# Reshaping a nanobody against an anti-sigma B factor antagonist

A tyrosine stands on one helix of the anti-sigma B factor antagonist from Sanguibacter, with an arginine about one turn away on either side. Together with nearby leucines, a methionine and a short loop, it forms the site addressed here by a 113-residue nanobody (VHH).

Target sequence: MGNAEVGAFALDDKNESRWILTGEIDISVHEKFREVWSVDRRSATPVDVDMSDVTFIDSSGLRILYDARRATPEDEVPTLTNVPERVRWIIDVTGLTEMFRLVPAAPES

Starting nanobody: DVQLQASGGGSVQAGGSLRLSCVASQNLDDFFVLGWYRQVPGSQRERVALILFDYESYAGSVEGRFTISRDNAKNSIYLQMNNLKPEDSAVYYCRAFDSRLYWGQGTQVTVSS

Computed backbone of the complex, before any changes:
């Protein structure tokens, strides 16, 4: 991919509990997500959202993170991996820190 | 250009109940998260309750006593406050977030012993 601003959603081919977000995550990406993950679909294990290539996210894109929580078993929380500083700031300022487990973006992780 | 109008504050004796309302100038689905905050003079605003679609979160000091809810048809969120205590006395604000933070004007809640 030559343009990191193009938004995309994909499931990991080997683990459909791992969601991969890339680029600018907006309403168009949410629409693509809905074509892949139905509203009624649940994951047997907590969803892991890989955000390592996310460059931007708006309120429409943030709905995908809410859907990760809904798809995750009720007594668990989804994991957000390699969370960009912008997204971390949003979670902090909105008070949603209990809704997700944030895995730090370490240089070697 | 988002406007939030909070109402429903007032004076009540300890053990009493109040229901706060906040009307948004646009559809609640335009926002990612909505919530209620409160502030006593000299302190920072503190989170009371949040709602994100069907996910709700509460400050520990109000859990079990306060309930947040939403009515999309009326562009409104509510805070039902039961078993009120003097320490709940504060100015209450509603807040919305889409990519920016929007605050309503405050409504005073006063709980007397």
């Amino acid at each position: 991919m030559g343009n990191a601003e193009v938004g995309a959603f994909a499931l990991d081919d080997k683990n459909e509990s791992r969601w991969i977000l890339t680029g600018e995550i907006d309403i168009s990406v949410h629409e693509k997500f809905r074509e892949v993950w139905s509203v009624d679909r649940r994951s047997a294990t907590p969803v892991d959202v890989d955000m390592s290539d996310v460059t931007f996210i708006d309120s429409s894109g943030l709905r995908i993170l809410y859907d990760a929580r809904r798809a995750t078993p009720e007594d668990e929380v989804p994991t957000l991996t390699n969370v960009p500083e912008r997204v971390r700031w949003i979670i902090d300022v909105t008070g949603l820190t209990e809704m997700f487990r944030l895995v730090p973006a370490a240089p070697e992780s | 250009d988002v406007q939030l109008q909070a109402s429903g504050g007032g004076s009540v004796q300890a053990g009493g109940s109040l229901r706060l309302s906040c009307v948004a100038s646009q559809n609640l689905d335009d926002f990612f998260v909505l919530g209620w905050y409160r502030q006593v003079p000299g302190s920072q605003r503190e989170r009371v309750a949040l709602i994100l679609f069907d996910y709700e979160s509460y400050a520990g000091s109000v859990e079990g006593r306060f309930t947040i809810s939403r009515d999309n048809a009326k562009n409104s969120i509510y805070l039902q406050m039961n078993n009120l205590k003097p320490e709940d006395s504060a100015v209450y604000y509603c807040r919305a977030f889409d990519s920016r933070l929007y605050w309503g004007q405050g409504t005073q809640v006063t709980v007397s012993s």

All structures and binding outcomes below come from computation, not from experiment. Residues are numbered sequentially along each chain, not by an antibody numbering scheme. Every substitution was made in the nanobody, on the best design so far.

All three binding loops met the target in the starting model. In CDR1, F32 lay against target L62 and L96, and V33 against target T94. CDR2 surrounded the tyrosine, target Y66, with L52, F53 and a hydrogen bond from D54. CDR3 covered the target's stretch from W89 to T94.

## Design 1: L52A/F53Y

L52A/F53Y, in CDR2, left predicted affinity about the same. L52 had packed against target Y66, L96 and M99, whereas the small alanine only grazed Y66. Y53 kept the phenylalanine's contacts with target R63 and Y66, and its hydroxyl added a hydrogen bond to R63. That gain may have offset the lost packing, although neither substitution was tested alone. The starting nanobody remained the best design so far.

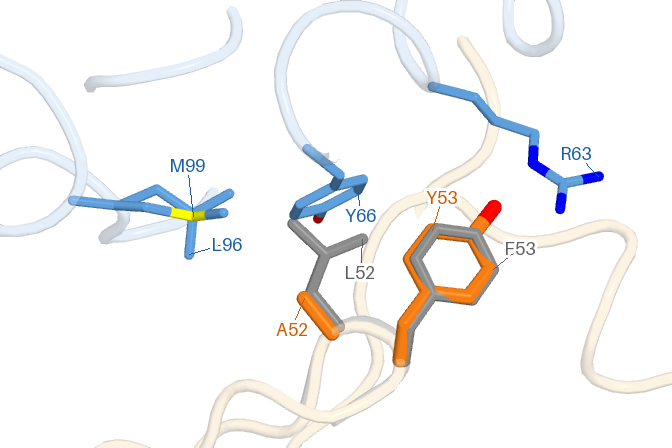
F53Y and L52A beside target R63, Y66, L96 and M99, with old side chains in gray, new ones in orange and target residues in blue. Here and below, any dashes link polar atoms that lie close in one sampled model; a bond that most other predictions lack is treated as absent in the text.

## Design 2: V33E/L101G

V33E in CDR1 with L101G in CDR3 was predicted to impair binding severely. V33 had rested on target T94 and L101 on target V93, but the variant could not be placed reliably on the target. Putting a charge at a largely nonpolar contact and removing a neighboring side chain could each have been costly. Both were discarded.

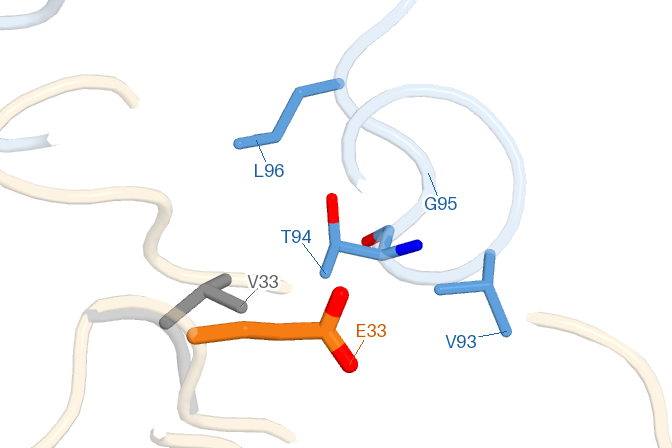
V33E laid onto the earlier design's pose, near target V93, T94, G95 and L96.

## Design 3: V33L/R95Y/F97H

With V33L/R95Y/F97H, predicted affinity decreased. Beyond the contact of V33 with target T94, this altered two CDR3 residues: R95, which had hydrogen-bonded to the backbone of target V93 and T94, and F97, which had covered target W89, I90 and T94. Tyrosine cannot reproduce arginine's array of hydrogen-bond donors, and histidine is more polar than phenylalanine. The modelled complex was too uncertain to assign blame, and none of the three was kept.

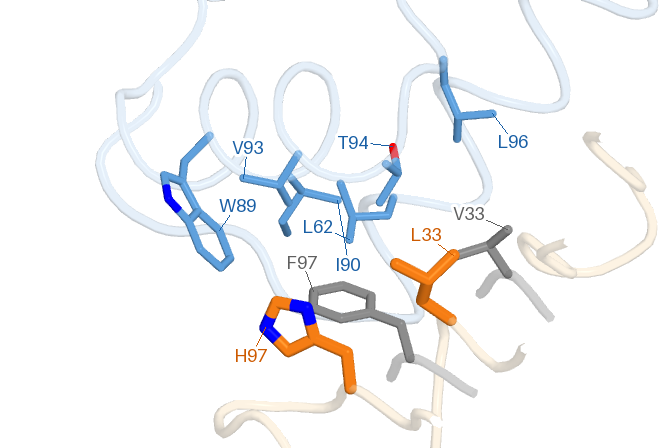
F97H and V33L with target L62, W89, I90, V93, T94 and L96.

## Design 4: R95L

R95L alone was expected to give a weaker binder. No dependable binding geometry emerged, but this design isolated the arginine. Backbone carbonyls at the end of a helix, where target V93 and T94 lie, often need hydrogen-bond donors, and leucine's side chain has none. That loss plausibly contributed to design 3 as well. The nanobody kept R95.

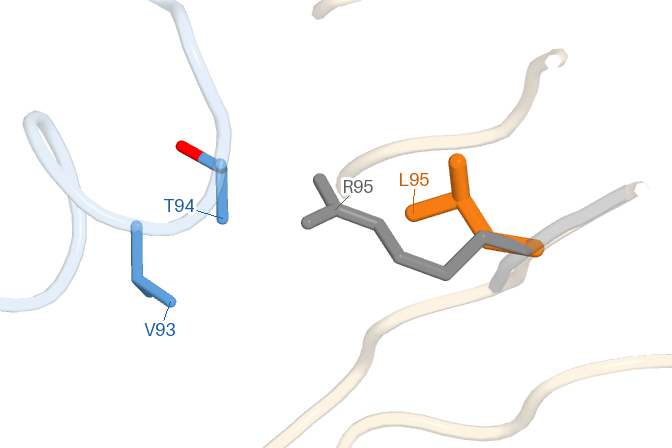
R95L superimposed on the earlier design's pose, next to target V93 and T94.

## Design 5: L50I/F53Y/F97Y

The combination L50I/F53Y/F97Y was predicted to improve binding. In CDR2, L50 had touched target G95, and I50 reached L96 as well. Y53 packed only on target Y66 in this model, and Y97 held target I90 and T94 while giving up W89. Elsewhere, nanobody R47 met target G95 and nanobody Y55 met target L96, although R95 lost its bond to the target's T94 backbone.

These conservative substitutions may have settled the nanobody more closely around the target's G95 and L96, but none could be credited individually. All three were carried forward in the new best design so far.

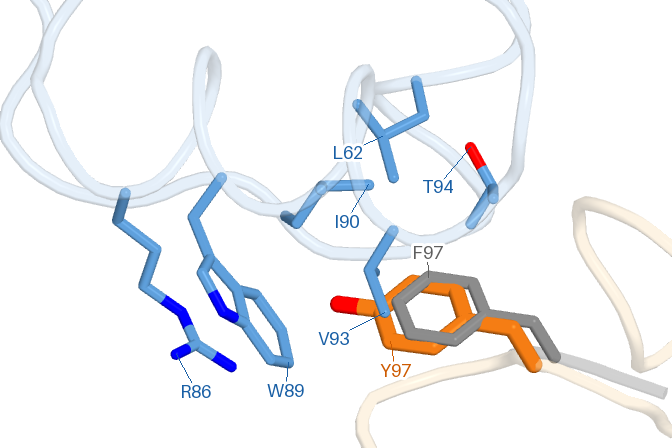
F97Y among target L62, R86, W89, I90, V93 and T94.

## Design 6: L52Y/Y55S/S99I

Predicted binding was much weaker after L52Y/Y55S/S99I. Nanobody L52 and Y55 had together covered target L96 and M99, while S99 in CDR3 had only brushed target R86. The variant's placement was unreliable. A bulky ring at 52 might have crowded target Y66, and serine at 55 would have removed much of the nonpolar cover. Design 5 stayed in place.

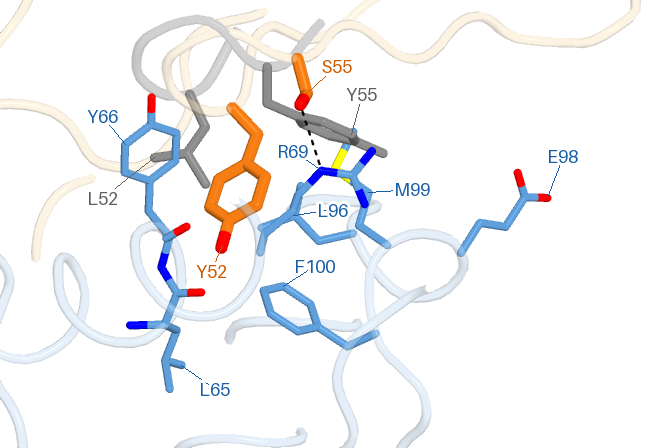
L52Y and Y55S near target L65, Y66, R69, L96, E98, M99 and F100.

## Design 7: L52K/Y97N

L52K/Y97N scored far below design 5. It put a charge where leucine had met target Y66, L96 and M99, and a small amide where tyrosine had met target I90 and T94. The modelling gave no trustworthy complex, but both patches are largely nonpolar and probably suited these replacements poorly. Neither substitution was retained.

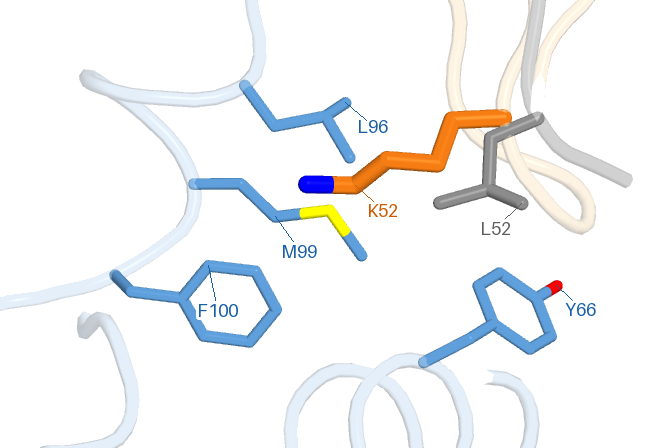
L52K placed on the earlier design's pose, with target Y66, L96, M99 and F100.

## Design 8: R100N/L101F

Predicted affinity increased with R100N/L101F in CDR3. Nanobody position 100 made no consistent contact as either arginine or asparagine. At 101, leucine had touched target V93, and the broader phenylalanine covered both V93 and T94. Nanobody F32 also gained packing on target S59, and nanobody S99 bonded to that serine's backbone, while I50 lost target G95.

The larger ring is the more direct explanation, though an indirect effect of R100N could not be excluded. The pair was kept, making this the best design so far.

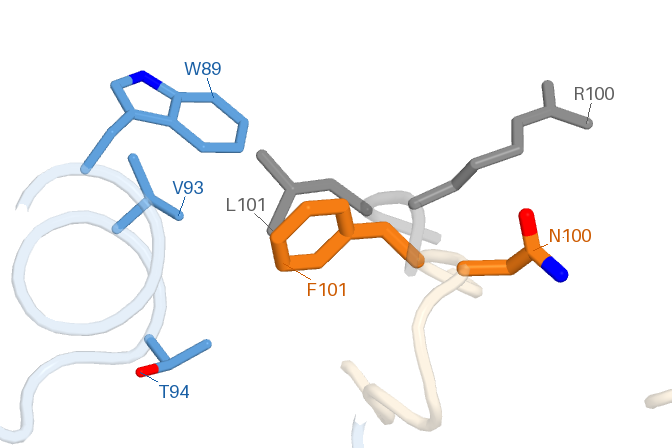
L101F and R100N with target W89, V93 and T94.

## Design 9: S99H

S99H made no appreciable difference to predicted binding. Histidine preserved the hydrogen bond to the backbone of target S59 and added packing on target D58 and S59, but nanobody F32 lost its own contact with S59. The result looked like an even trade, and design 8 was retained.

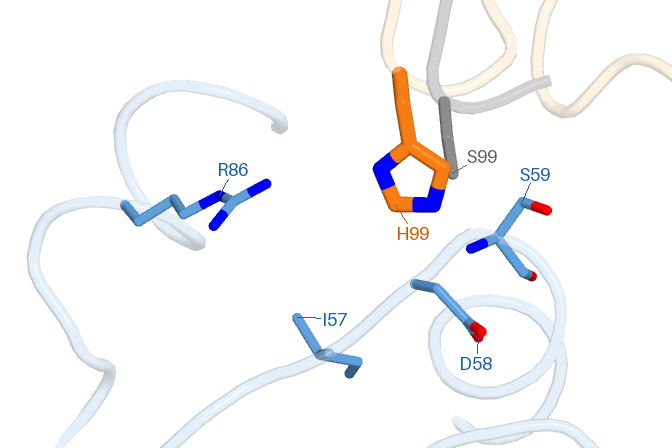
S99H beside target I57, D58, S59 and R86.

## Design 10: L52I/S57K/S99G

L52I/S57K/S99G was expected to be a far weaker binder. I52 kept target Y66 and L96 but lost M99. In CDR2, S57 had scarcely reached target G95 and E98, whereas K57 formed a salt bridge with E98. G99 gave up the hydrogen bond to target S59. Among the wider shifts, nanobody Y55 lost target L96 and F32 moved from target S59 toward Y66.

An exposed salt bridge often gains little, because both charges are already well solvated, and this one did not rescue the design. The set was dropped.

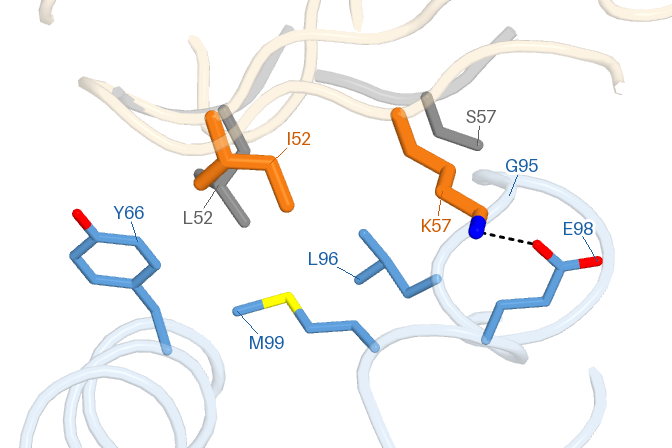
L52I and S57K near target Y66, G95, L96, E98 and M99.

## Design 11: S99N

The single substitution S99N scored above design 8. Serine had bonded only to the backbone of target S59; asparagine, whose amide can both donate and accept, kept that interaction and made a further hydrogen bond to S59. Its nanobody neighbor D98 also gained a hydrogen bond to target S59 and a salt bridge with target R63.

The gain belonged to this substitution, and probably reflected a better-organized polar network, something histidine had not supplied. This became the best design so far.

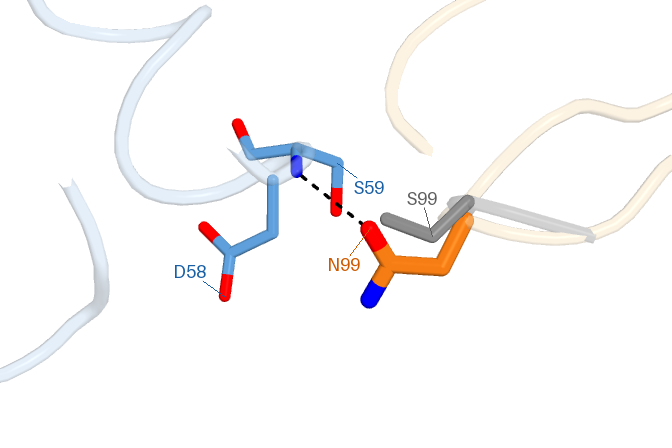
S99N next to target D58 and S59.

## Design 12: F31D/L52I/S57K

Predicted affinity fell sharply with F31D/L52I/S57K. F31 in CDR1 had made only glancing contact with target R63, and D31 formed a salt bridge there. K57 again paired with target E98. However, I52 barely reached the Y66, L96 and M99 patch that leucine had covered, and nanobody F32 lost its packing on target L62, R63 and L96.

The new charge pairs may have come at the expense of a close fit. L52I and S57K had also appeared together in design 10, so their effects remained entangled. Design 11 was kept.

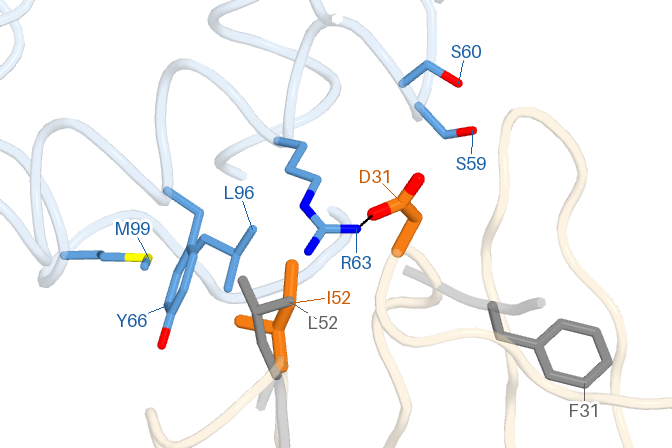
L52I and F31D with target S59, S60, R63, Y66, L96 and M99.

## Design 13: L52A/E56I/N99S

L52A/E56I/N99S was predicted to impair binding. A52 made only marginal contact with target Y66 and L96, and CDR2 position 56 had no stable contact before or after. Returning to serine at 99 left just its bond to the backbone of target S59, while nanobody D98 lost its side-chain interactions with target S59 and R63.

Because L52A had been tolerated in design 1 and N99S reversed the gain of design 11, the reversal was the likeliest cause. None of these substitutions went forward.

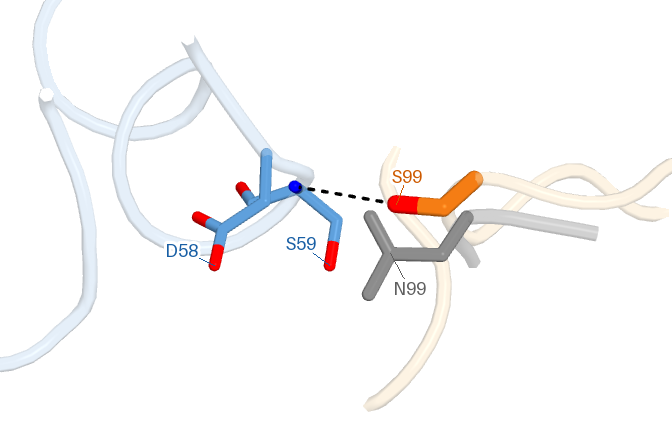
N99S beside target D58 and S59.

## Design 14: F32L/Y53L

F32L/Y53L scored below design 11. F32 had packed on target L62, R63 and L96; leucine kept L62 and R63 but exchanged L96 for S59. L53 still met target Y66, yet could not make the tyrosine's hydrogen bond to R63. Nanobody D98 lost its salt bridge and V33 its contact with target L96, although R95 regained the target's T94 backbone. Losing the ring and hydroxyl at 53 may have mattered, but the pair was not separated. Both were set aside.

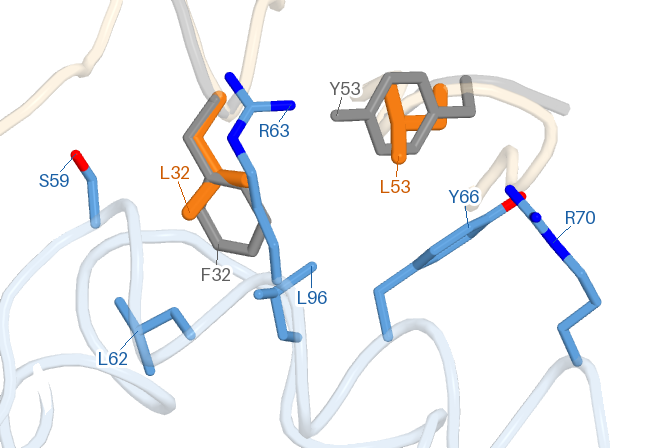
F32L and Y53L among target S59, L62, R63, Y66, R70 and L96.

## Design 15: F32H/F101H

For F32H/F101H, predicted binding was far weaker. The phenylalanines had covered target L62, R63 and L96 from position 32, and target V93 and T94 from position 101. No convincing bound arrangement was found for the variant. Histidine preserves a ring but brings nitrogens that need polar partners, which these mostly nonpolar surfaces may have lacked. Design 11 remained the best design so far.

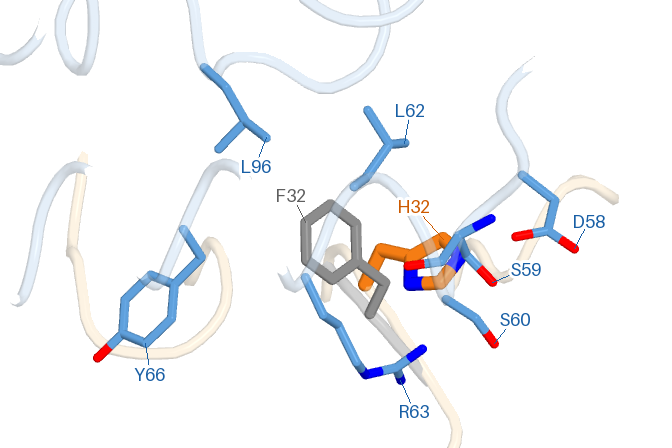
F32H overlaid on the earlier design's pose, with target D58, S59, S60, L62, R63, Y66 and L96.

## Design 16: Y53W/S57N/Y97D

Y53W/S57N/Y97D brought a large decrease in predicted affinity. Y53 had engaged target R63 and Y66, S57 had lain lightly against target G95 and E98, and Y97 had packed on target I90 and T94. The new model was too uncertain to interpret in detail. Tryptophan may have been too bulky, and aspartate, like asparagine in design 7, removed the ring at 97. All three were discarded.

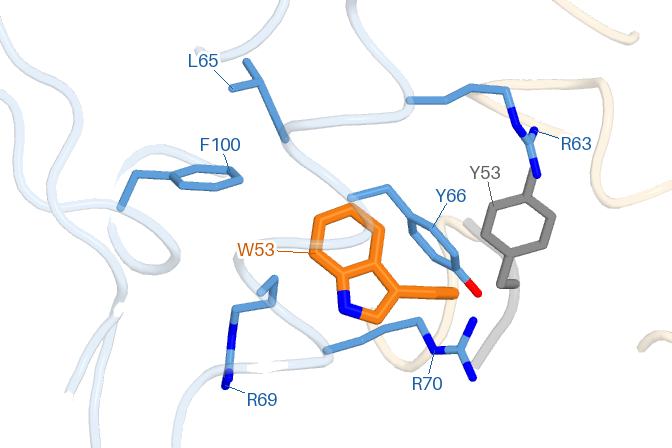
Y53W near target R63, L65, Y66, R69, R70 and F100.

## Design 17: F32V/L52I

F32V/L52I was expected to be a stronger binder than design 11. V32 touched target S59 and R63, giving up the phenylalanine's contacts with L62 and L96, and I52 kept target Y66 and L96 but not M99. Meanwhile, nanobody Y97 reached target L62, Y53 packed on target R63, and S57 hydrogen-bonded to target E98. Nanobody Y55 lost target L96, and D98 lost its salt bridge.

The substituted residues' own contacts did not explain the gain; the smaller valine may have let neighboring side chains settle in. L52I had now appeared in both poor and favorable combinations, so its effect apparently depended on its partners or was outweighed by theirs. Both substitutions were kept.

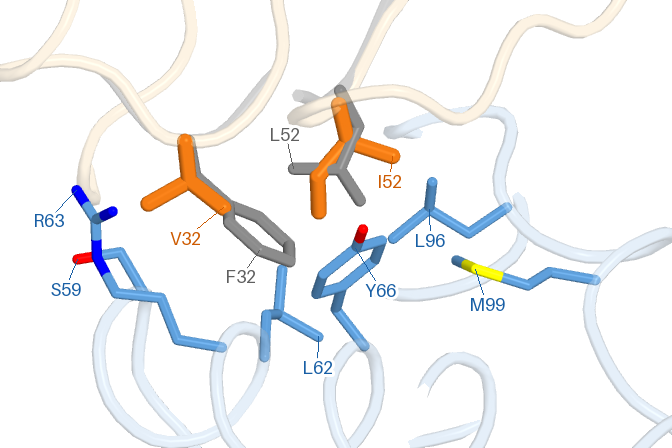
F32V and L52I with target S59, L62, R63, Y66, L96 and M99.

## The resulting nanobody

Design 17 was the best overall. It carried F32V/L50I/L52I/F53Y/F97Y/S99N/R100N/L101F, had a confidently modelled interface, and was predicted to bind far more strongly than the starting nanobody.

Final sequence: DVQLQASGGGSVQAGGSLRLSCVASQNLDDFVVLGWYRQVPGSQRERVAIIIYDYESYAGSVEGRFTISRDNAKNSIYLQMNNLKPEDSAVYYCRAYDNNFYWGQGTQVTVSS

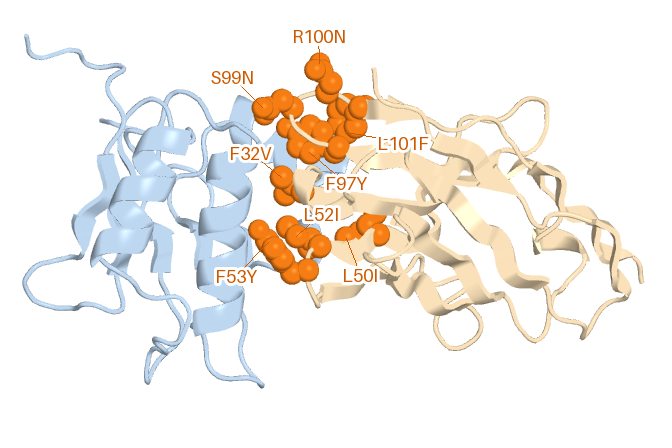
The final complex, with the target in pale blue, the nanobody in pale orange and side chains that differ from the start as orange spheres.

## What this target wants from a binder

The predictions favor nonpolar cover over the middle of the site. In the best design, nanobody V33, I50 and I52 lay over the target's G95, L96 and Y66, with V32 against target S59 and R63. Aromatic residues completed the surface: Y53 on target R63 and Y66, Y55 on target M99, Y97 on target S59, L62 and T94, and F101 on target V93 and T94.

Around this core, they favor well-placed hydrogen bonds. The clearest evidence, from single substitutions, supports arginine at nanobody 95 for the target's V93 backbone and asparagine at nanobody 99 for target S59. Nanobody D54, S57 and D98 added bonds to target Y66, E98 and S59, respectively.

The predictions argue against charges at nanobody 33 or 52, very bulky rings at 52 or 53, histidine at 32 or 101, and loss of the aromatic residues at 53, 55 or 97, although all these warnings come from combined substitutions. Lysine at 57 appeared only in designs with much weaker predicted binding, despite its salt bridge, so a new charge pair is best judged by what happens to the whole interface.